# Mutating an antibody Fv against a GIY-YIG domain protein

The target is a bacterial GIY-YIG domain-containing protein.

Target sequence: MKLLLSFSTKAGTFYIGQSNDGRFHPIYNDESLGSYAKHWQATEDLATNATFSVLHSTTGELLDTSRLGIPEDPSEWERIR

Starting Fv, numbered sequentially along each chain: VH: QVQLQESGPGLVKPSETLSLTCTVSGFSSSYAWWHWVRQAPGKGLEWLGVITSSGTTFYNTPFTSRLTISVDTSKNQFSLKLSSVTAADTAVYYCARMGKHYFDHWGQGTLVTVSS VL: EIVLTQSPDFQSVTPKEKVTITCRASQSVSKSLHWYQQKPDQSPKLLIKHASELVSGIPSRFSGSGSGTDFTLTINSLEAEDAATYYCQQAKRLPLTFGQGTKLEIK

The predicted pose of the binder on its target:
Amino acid sequence: MKLLLSFSTKAGTFYIGQSNDGRFHPIYNDESLGSYAKHWQATEDLATNATFSVLHSTTGELLDTSRLGIPEDPSEWERIR
Amino acid sequence: QVQLQESGPGLVKPSETLSLTCTVSGFSSSYAWWHWVRQAPGKGLEWLGVITSSGTTFYNTPFTSRLTISVDTSKNQFSLKLSSVTAADTAVYYCARMGKHYFDHWGQGTLVTVSS
Amino acid sequence: EIVLTQSPDFQSVTPKEKVTITCRASQSVSKSLHWYQQKPDQSPKLLIKHASELVSGIPSRFSGSGSGTDFTLTINSLEAEDAATYYCQQAKRLPLTFGQGTKLEIK
């Protein structure tokens, strides 16, 4: 998994990574939240709370990622490389 | 298109280990979380625990010392082991898939009776 | 642990009547509250997700409302096939918990 984008929130940092098969993954706490053909689909689903389950490791809360200020637009994310 | 099927012995002796396997068939995302839920005869639903897509486990408080959930990705299976069973562990056991914090697919359930 | 208390535990109902089932959480679960139907000898079936979103394929006579601690499942015009036990389930945090169930029977 090669990390491409990051975005920091009050609940921690989210990443967009690319696996060897070329698919894109929204990542939280080193866990993939889904597999997408395009990276903007991953950022959009994070921003709209449409990914798979997201657990805040210290509080046990199952997060609503649409309330964390995550941008749908991948250009508003920080590039890692 | 996703189907879940529980399998294992229907009768377990007290003090022994209850062991069940959930087989996942059809297309399923490897990013879903896999749960065990049980229901004693005539009673309500009780959440037992979960294994995440990364293999991390979380168990309901009464079961933390007796419950083990594991996954075999090569066989598309996940398992439940409950040690030191008593008659209170007699129940229908369900495996279930969680996509976004609700159970969207359930197995058919399997009755496990704890009796001498 | 978030405790969910349903009301009533049991209700005998006449077809075409409106039925209301409540679920009260011991602390706020926001909209992370889901409803299931379970018929005898069957697995639970998801009806309503996120408090009020009707699942595809579920009849429109079912609806859900609420947020925070007080939630309601409504069956606007009961049909005989709706005889079942209904459960609420919270997913605000682990451990996941269910209400004790509400059994509906036809008079």

The structures and binding effects described here, however plausible, are computed rather than measured.

## VH p.Ser29Ile

Problem: Is VH p.Ser29Ile harmful or helpful?

Solution: Harmful, the prediction says. Serine rests against target Phe52, whereas isoleucine finds no stable contact. VH Tyr31 also loses target Ser32, Leu33 and Gly34, suggesting that the bulkier side chain disturbs CDR-H1. The starting design remains the current lead.

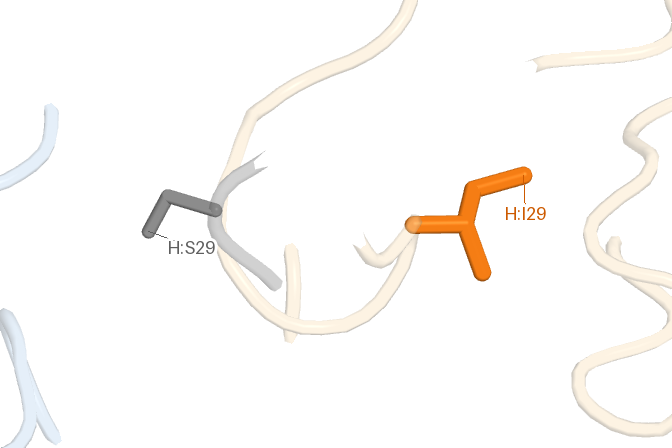
VH p.Ser29Ile is overlaid on the new pose, old side chain gray and new orange, with no target residues (blue elsewhere) near enough to draw. Here and below, any dashes link polar atoms that lie close in one sampled model; a bond that most other predictions lack is treated as absent in the text.

## VH p.Phe103Leu

Problem: For binding, is the VH p.Phe103Leu candidate an upgrade or a downgrade?

Solution: Neither; a predicted sideways move. Neither side chain steadily contacts the target from this CDR-H3 position, and the current lead keeps phenylalanine.

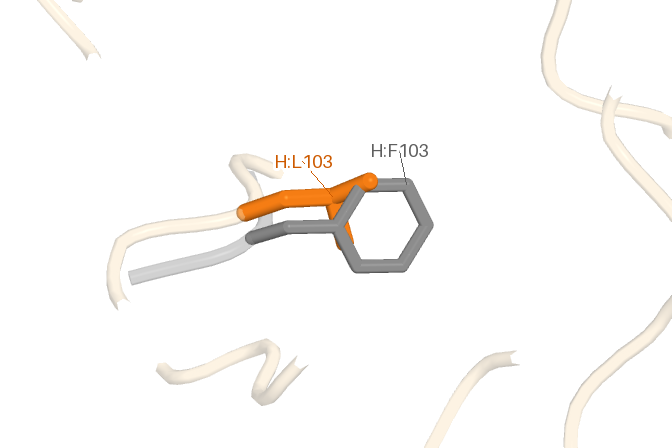
VH p.Phe103Leu appears with no target residue in range.

## VH p.Phe58Trp + VL p.Ser30Asp

Problem: Is the interaction likely to be reinforced by these two mutations?

Solution: Yes, reinforcement is predicted, and this becomes the current lead. In CDR-H2, phenylalanine lies against target Leu55, while the larger tryptophan meets target Gly60. VL residue 30 only grazes target Arg67 before and after, though aspartate offers a complementary charge. Either mutation could be responsible.

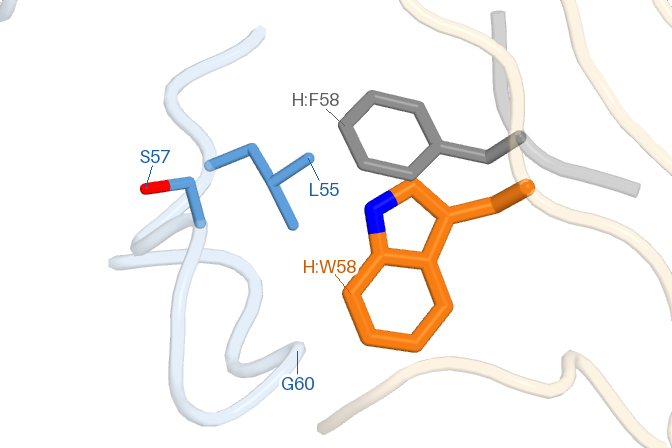
VH p.Phe58Trp is shown with target Leu55, Ser57 and Gly60.

## VH p.Ser29Leu + VH p.His101Val + VL p.Arg93His

Problem: True or false: relative to the current lead, these mutations would favor binding.

Solution: False; they are expected to disfavor it and are dropped. VH Leu29 loses target Phe52. VH Val101 keeps target Leu62 but cannot make histidine's hydrogen bond to the target Val54 backbone. VL His93 touches target Gly60 and Glu61 without arginine's bond to the target Thr59 backbone. Any of these losses may matter.

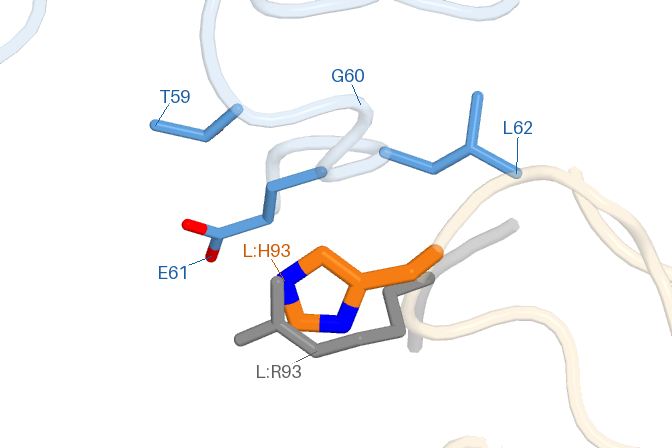
VL p.Arg93His is shown with target Thr59 through Leu62.

## VH p.Tyr31Arg + VL p.Asp30Pro

Problem: True or false: with this pair, the Fv no longer binds as well as the current lead.

Solution: True, it is predicted to bind less well. VH Tyr31 spans target Ser32, Gly34, Ser35 and Phe52, and arginine keeps only the last, perhaps for want of a broad ring. VL Pro30 loses the faint contact with target Arg67, and two CDR-H3 hydrogen bonds disappear.

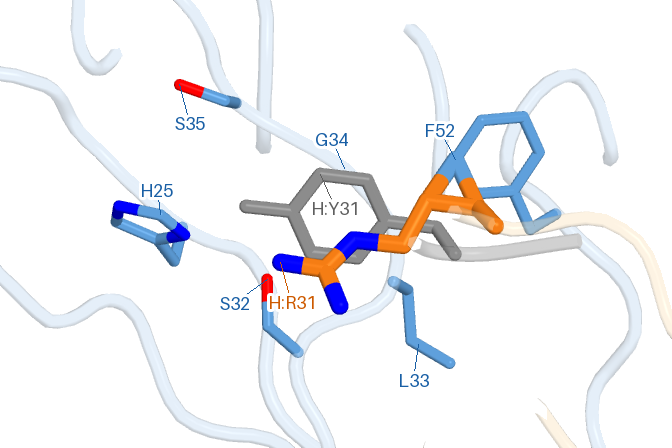
VH p.Tyr31Arg is shown with target His25, Ser32 through Ser35, and Phe52.

## VH p.Thr52Val + VL p.Arg93Tyr

Problem: Would dropping this candidate from the panel mean missing a better binder?

Solution: No, drop it; computed binding declines. VH residue 52 only brushes target Glu31 in either form. VL Tyr93 still meets target Glu61 but lacks arginine's hydrogen bond to the target Thr59 backbone. Removing a positive charge beside a glutamate may also contribute.

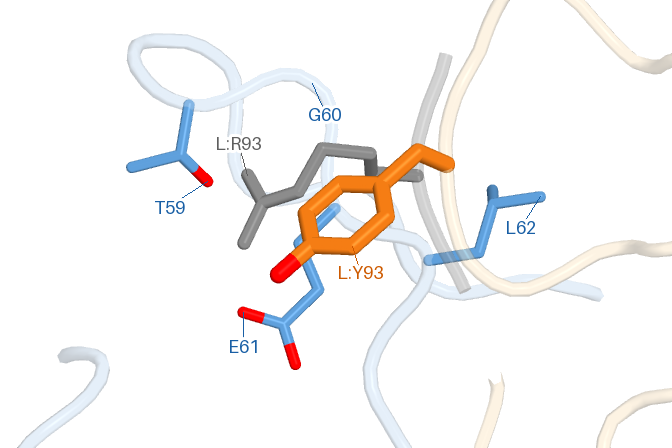
VL p.Arg93Tyr appears beside target Thr59 through Leu62.

## VH p.Ala32Leu + VH p.Ser53Asn + VL p.Leu94Ile

Problem: Is this combination harmful or helpful?

Solution: Harmful, as modelled. VH Leu32 gains firmer contact with target Phe52, but VH Asn53 loses serine's hydrogen bond to target Glu31. VL Ile94 keeps target Leu55 while releasing target Leu62. The losses seem to outweigh the added packing.

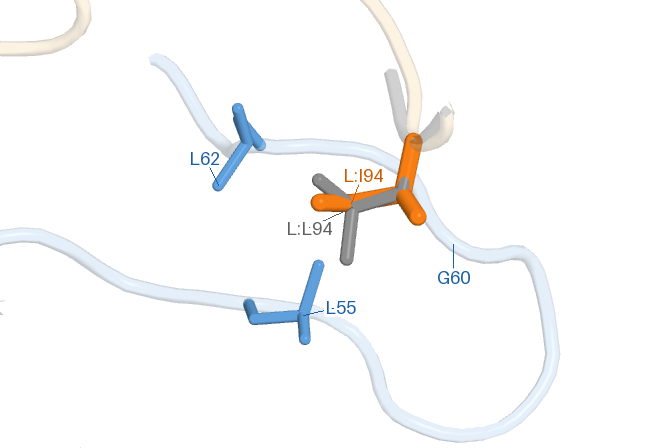
VL p.Leu94Ile is shown with target Leu55, Gly60 and Leu62.

## VH p.Tyr31Val

Problem: Is the VH p.Tyr31Val candidate a binding upgrade or a downgrade?

Solution: A predicted downgrade. Valine merely skims target Ser32 and Phe52 and misses target Gly34 and Ser35. VH Ser29 loses target Phe52 too. Made alone, this mutation suggests that the patch needs the reach and flat surface of tyrosine.

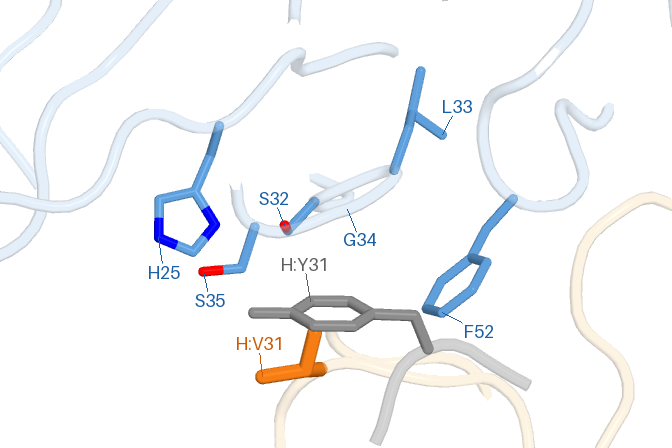
VH p.Tyr31Val appears with target His25, Ser32 through Ser35, and Phe52.

## VL p.Leu94Phe

Problem: Is VL p.Leu94Phe likely to reinforce the interaction?

Solution: No, predicted binding stays much as it is, so leucine remains. Both residues nestle against target Leu55 and Leu62 and share a backbone hydrogen bond with target Gly60. This hydrophobic patch seems to accept either, although VL Arg93 loses its bond to target Thr59.

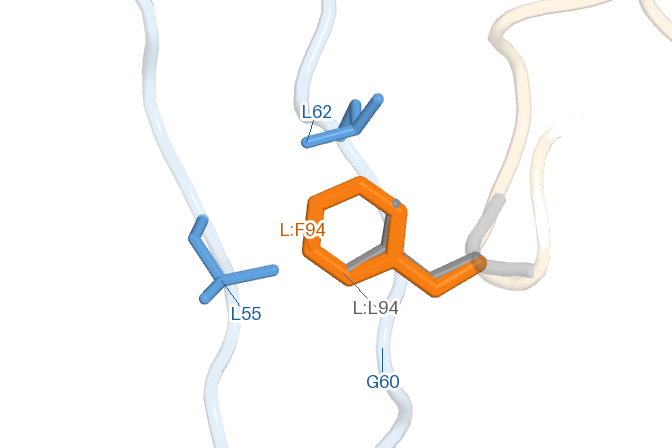
VL p.Leu94Phe appears beside target Leu55, Gly60 and Leu62.

## VH p.His101Asn

Problem: True or false: relative to the current lead, VH p.His101Asn would favor binding.

Solution: True, by a large predicted margin, making this the current lead. Histidine leans on target Ser53 and bonds to the target Val54 backbone. Asparagine instead hydrogen-bonds to target Ser53 through both backbone and side chain, while keeping contact with target Leu62.

The compact amide may also let its neighbors settle. VH Trp33 gains a hydrogen bond to target Glu31, and VH Lys100 now presses against target Thr51 and Phe52.

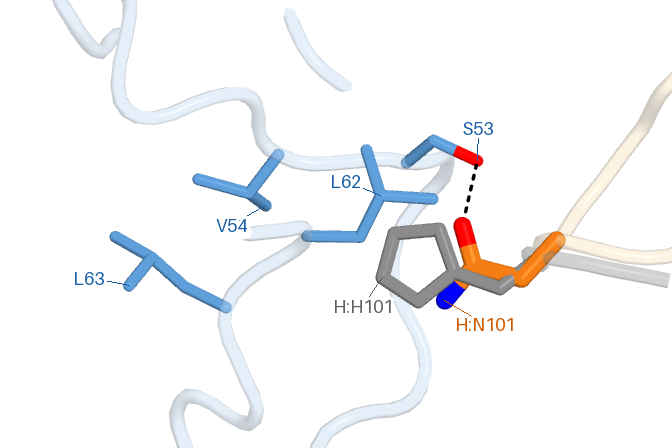
VH p.His101Asn is shown with target Ser53, Val54, Leu62 and Leu63.

## VH p.Trp33Arg + VH p.Asn101Arg + VL p.Arg93Asn

Problem: True or false: this candidate no longer binds as well as the current lead.

Solution: True, it is expected to bind far less well. No reliable pose emerges, so its contacts cannot explain why. In the current lead, VH Trp33 and VH Asn101 both meet target Ser53 and Leu62, where two long, charged arginines may be hard to accommodate.

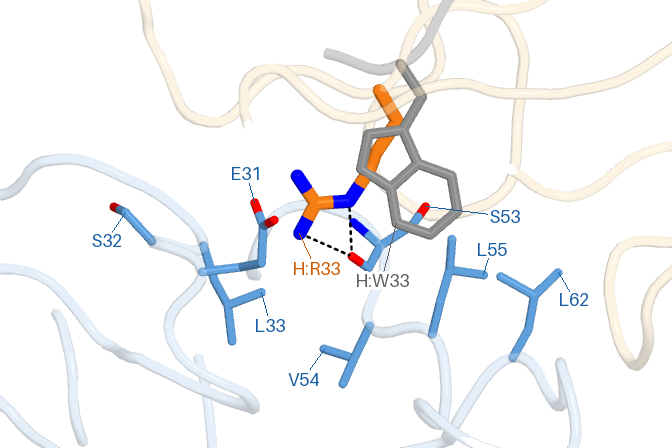
VH p.Trp33Arg is shown with target residues including Glu31, Ser53, Leu55 and Leu62.

## VH p.Tyr31Ser + VH p.Thr52His + VL p.Leu94Thr

Problem: If this trio leaves the panel, does a better binder go with it?

Solution: No, let it go; predicted binding falls sharply. VH Ser31 loses target Phe52, and VL Thr94 loses target Leu62. VH His52 gains contact with target Glu31 and Ser32, but VH Trp33 and VH Ser53 lose their hydrogen bonds to that glutamate. New polar contacts apparently fail to compensate.

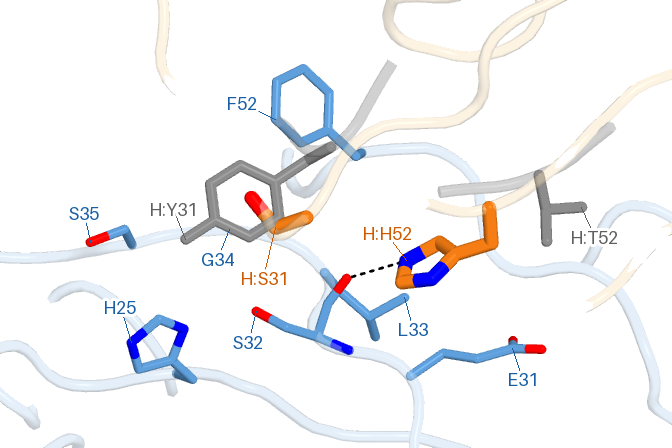
VH p.Tyr31Ser + VH p.Thr52His appear with target His25, Glu31 through Ser35, and Phe52.

## VH p.Ser53Thr + VL p.Asp30Thr + VL p.Leu94Asp

Problem: Are these mutations harmful or helpful?

Solution: Very harmful, by prediction, and the candidate has no trustworthy pose. In the current lead, VH Ser53 bonds to target Glu31, VL Asp30 now forms a salt bridge with target Arg67, and VL Leu94 covers target Leu55 and Leu62. Removing the charge pair or placing aspartate against leucines could each be costly.

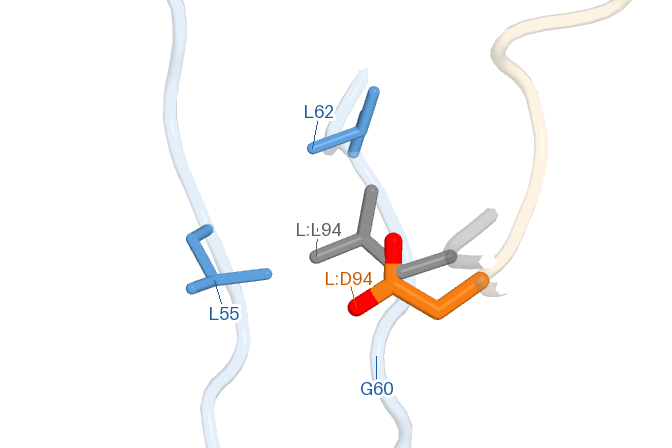
VL p.Leu94Asp is overlaid on the earlier pose, with target Leu55, Gly60 and Leu62.

## VL p.Lys31Arg

Problem: For binding, is VL p.Lys31Arg an upgrade or a downgrade?

Solution: Neither; the computed result is about level. The swap preserves the charge at a CDR-L1 position that has no lasting target contact, and lysine stays.

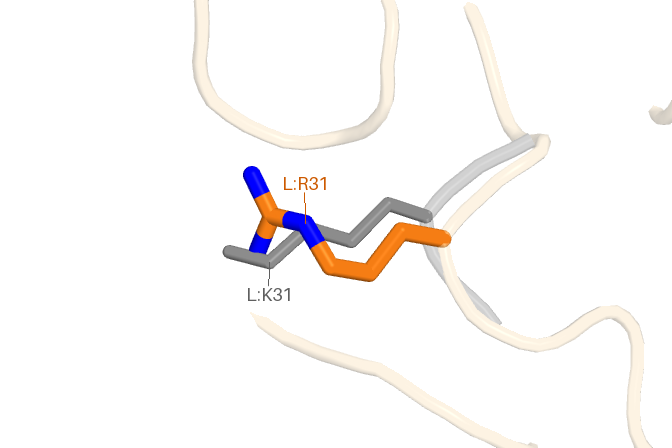
VL p.Lys31Arg appears with no target residue close enough to draw.

## VH p.Trp33His + VL p.Ala91Val + VL p.Lys92Phe

Problem: Is the interaction likely to be reinforced by this set?

Solution: Yes, it is modelled as stronger, and this becomes the current lead. VH His33 keeps the hydrogen bond to target Glu31 and contact with target Ser53, but gives up target Leu55 and Leu62. VL Val91, like alanine, hardly reaches target Leu62, which VH Met98 now contacts.

VL Phe92 lies against target Glu61, and the salt bridge to that residue passes from VL Lys92 to VL Arg93. The gain may come from this rearrangement, but no single mutation can be credited.

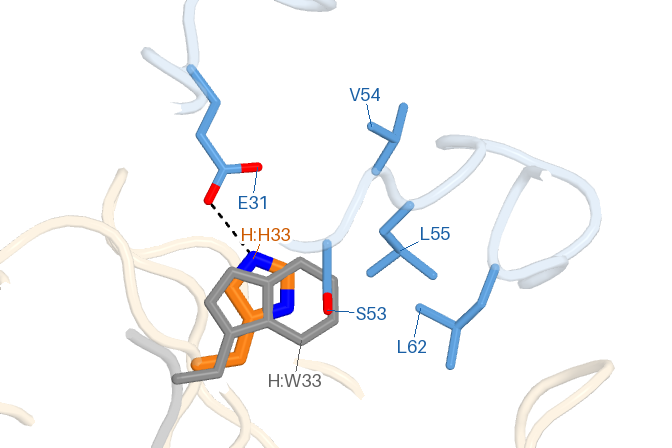
VH p.Trp33His is shown with target Glu31, Ser53 through Leu55, and Leu62.

## VH p.His33Gln

Problem: True or false: relative to the current lead, VH p.His33Gln would favor binding.

Solution: False; it is predicted to disfavor binding strongly. Glutamine loses the hydrogen bond to target Glu31 and only grazes target Ser53, Leu55 and Leu62. New bonds from VH Thr52 and VH Ser54 to the glutamate do not rescue it. Histidine and tryptophan both hold a donor in a rigid ring, which may suit this site better than a flexible amide.

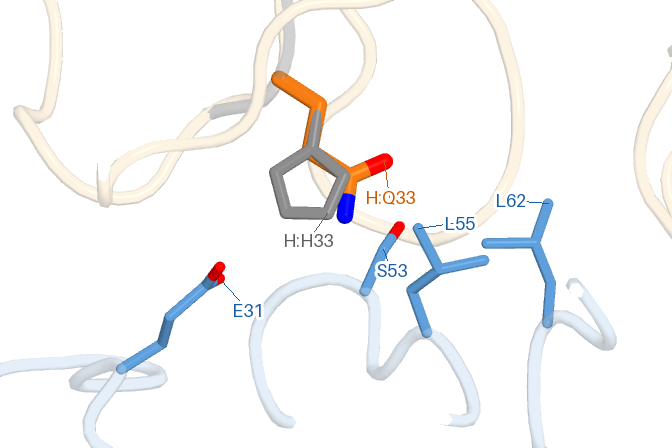
VH p.His33Gln appears with target Glu31, Ser53, Leu55 and Leu62.

## VH p.Arg97Trp

Problem: True or false: with VH p.Arg97Trp, the Fv no longer binds as well as the current lead.

Solution: True, modelled binding is much weaker. Tryptophan sits against target Phe52, which arginine scarcely reaches, while VH Met98 loses target Leu62. That trade hardly explains so large a drop; arginine may help support the shape of CDR-H3.

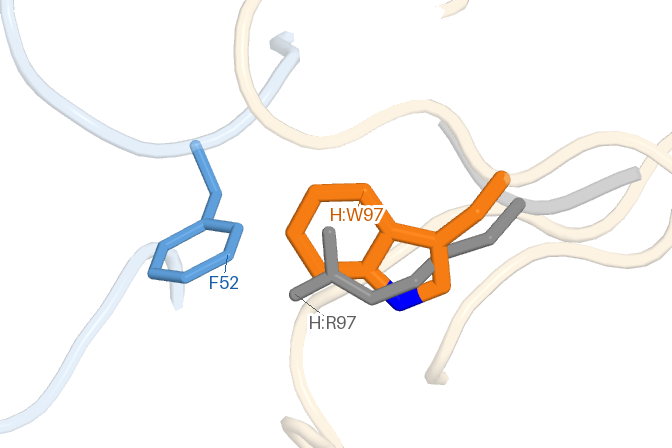
VH p.Arg97Trp is shown with target Phe52.

## What this target wants from a binder

The best candidate carries VH p.Trp33His + VH p.Phe58Trp + VH p.His101Asn + VL p.Ser30Asp + VL p.Ala91Val + VL p.Lys92Phe. It is predicted to bind far better than the starting design, with a confidently modelled interface.

Final sequence: VH: QVQLQESGPGLVKPSETLSLTCTVSGFSSSYAHWHWVRQAPGKGLEWLGVITSSGTTWYNTPFTSRLTISVDTSKNQFSLKLSSVTAADTAVYYCARMGKNYFDHWGQGTLVTVSS VL: EIVLTQSPDFQSVTPKEKVTITCRASQSVDKSLHWYQQKPDQSPKLLIKHASELVSGIPSRFSGSGSGTDFTLTINSLEAEDAATYYCQQVFRLPLTFGQGTKLEIK

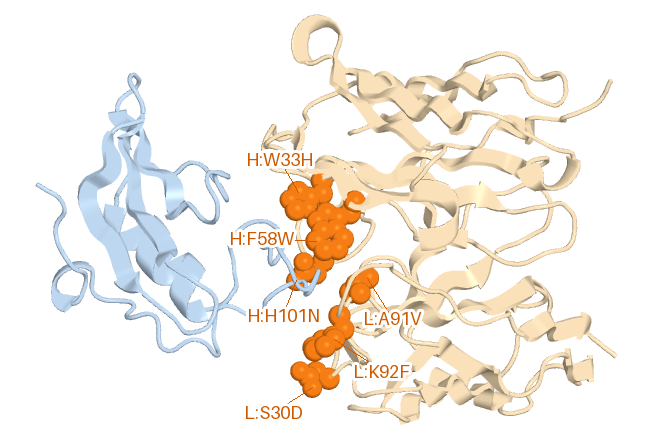
The final complex shows the target in pale blue, the binder in pale orange and the mutated side chains as orange spheres.

In VH, the predictions favor a compact amide at position 101 to hydrogen-bond with target Ser53, the only gain traced to one mutation. Beside it, VH Gly99 and Lys100 engage the target stretch from Asn49 to Ser53. Also favored are a small serine at VH 29, a broad tyrosine at VH 31 against target Phe52, and a ring-borne donor at VH 33 that joins VH Ser53 in bonding to target Glu31.

In VL, the predictions favor leucine or phenylalanine at position 94, near target Leu55, and arginine at position 93, beside target Glu61. VL Asp30 opposite target Arg67 and the aromatic VL Phe92 and VH Trp58 also fit, though their support, like that for VL Arg93, comes from combined mutations.

The predictions argue against bulky aliphatic residues at VH 29, losing the ring at VH 31 or 33, tryptophan at VH 97 and, less certainly, polar or charged residues at VL 94. An added contact alone does not ensure better predicted binding, so check what the neighboring residues lose.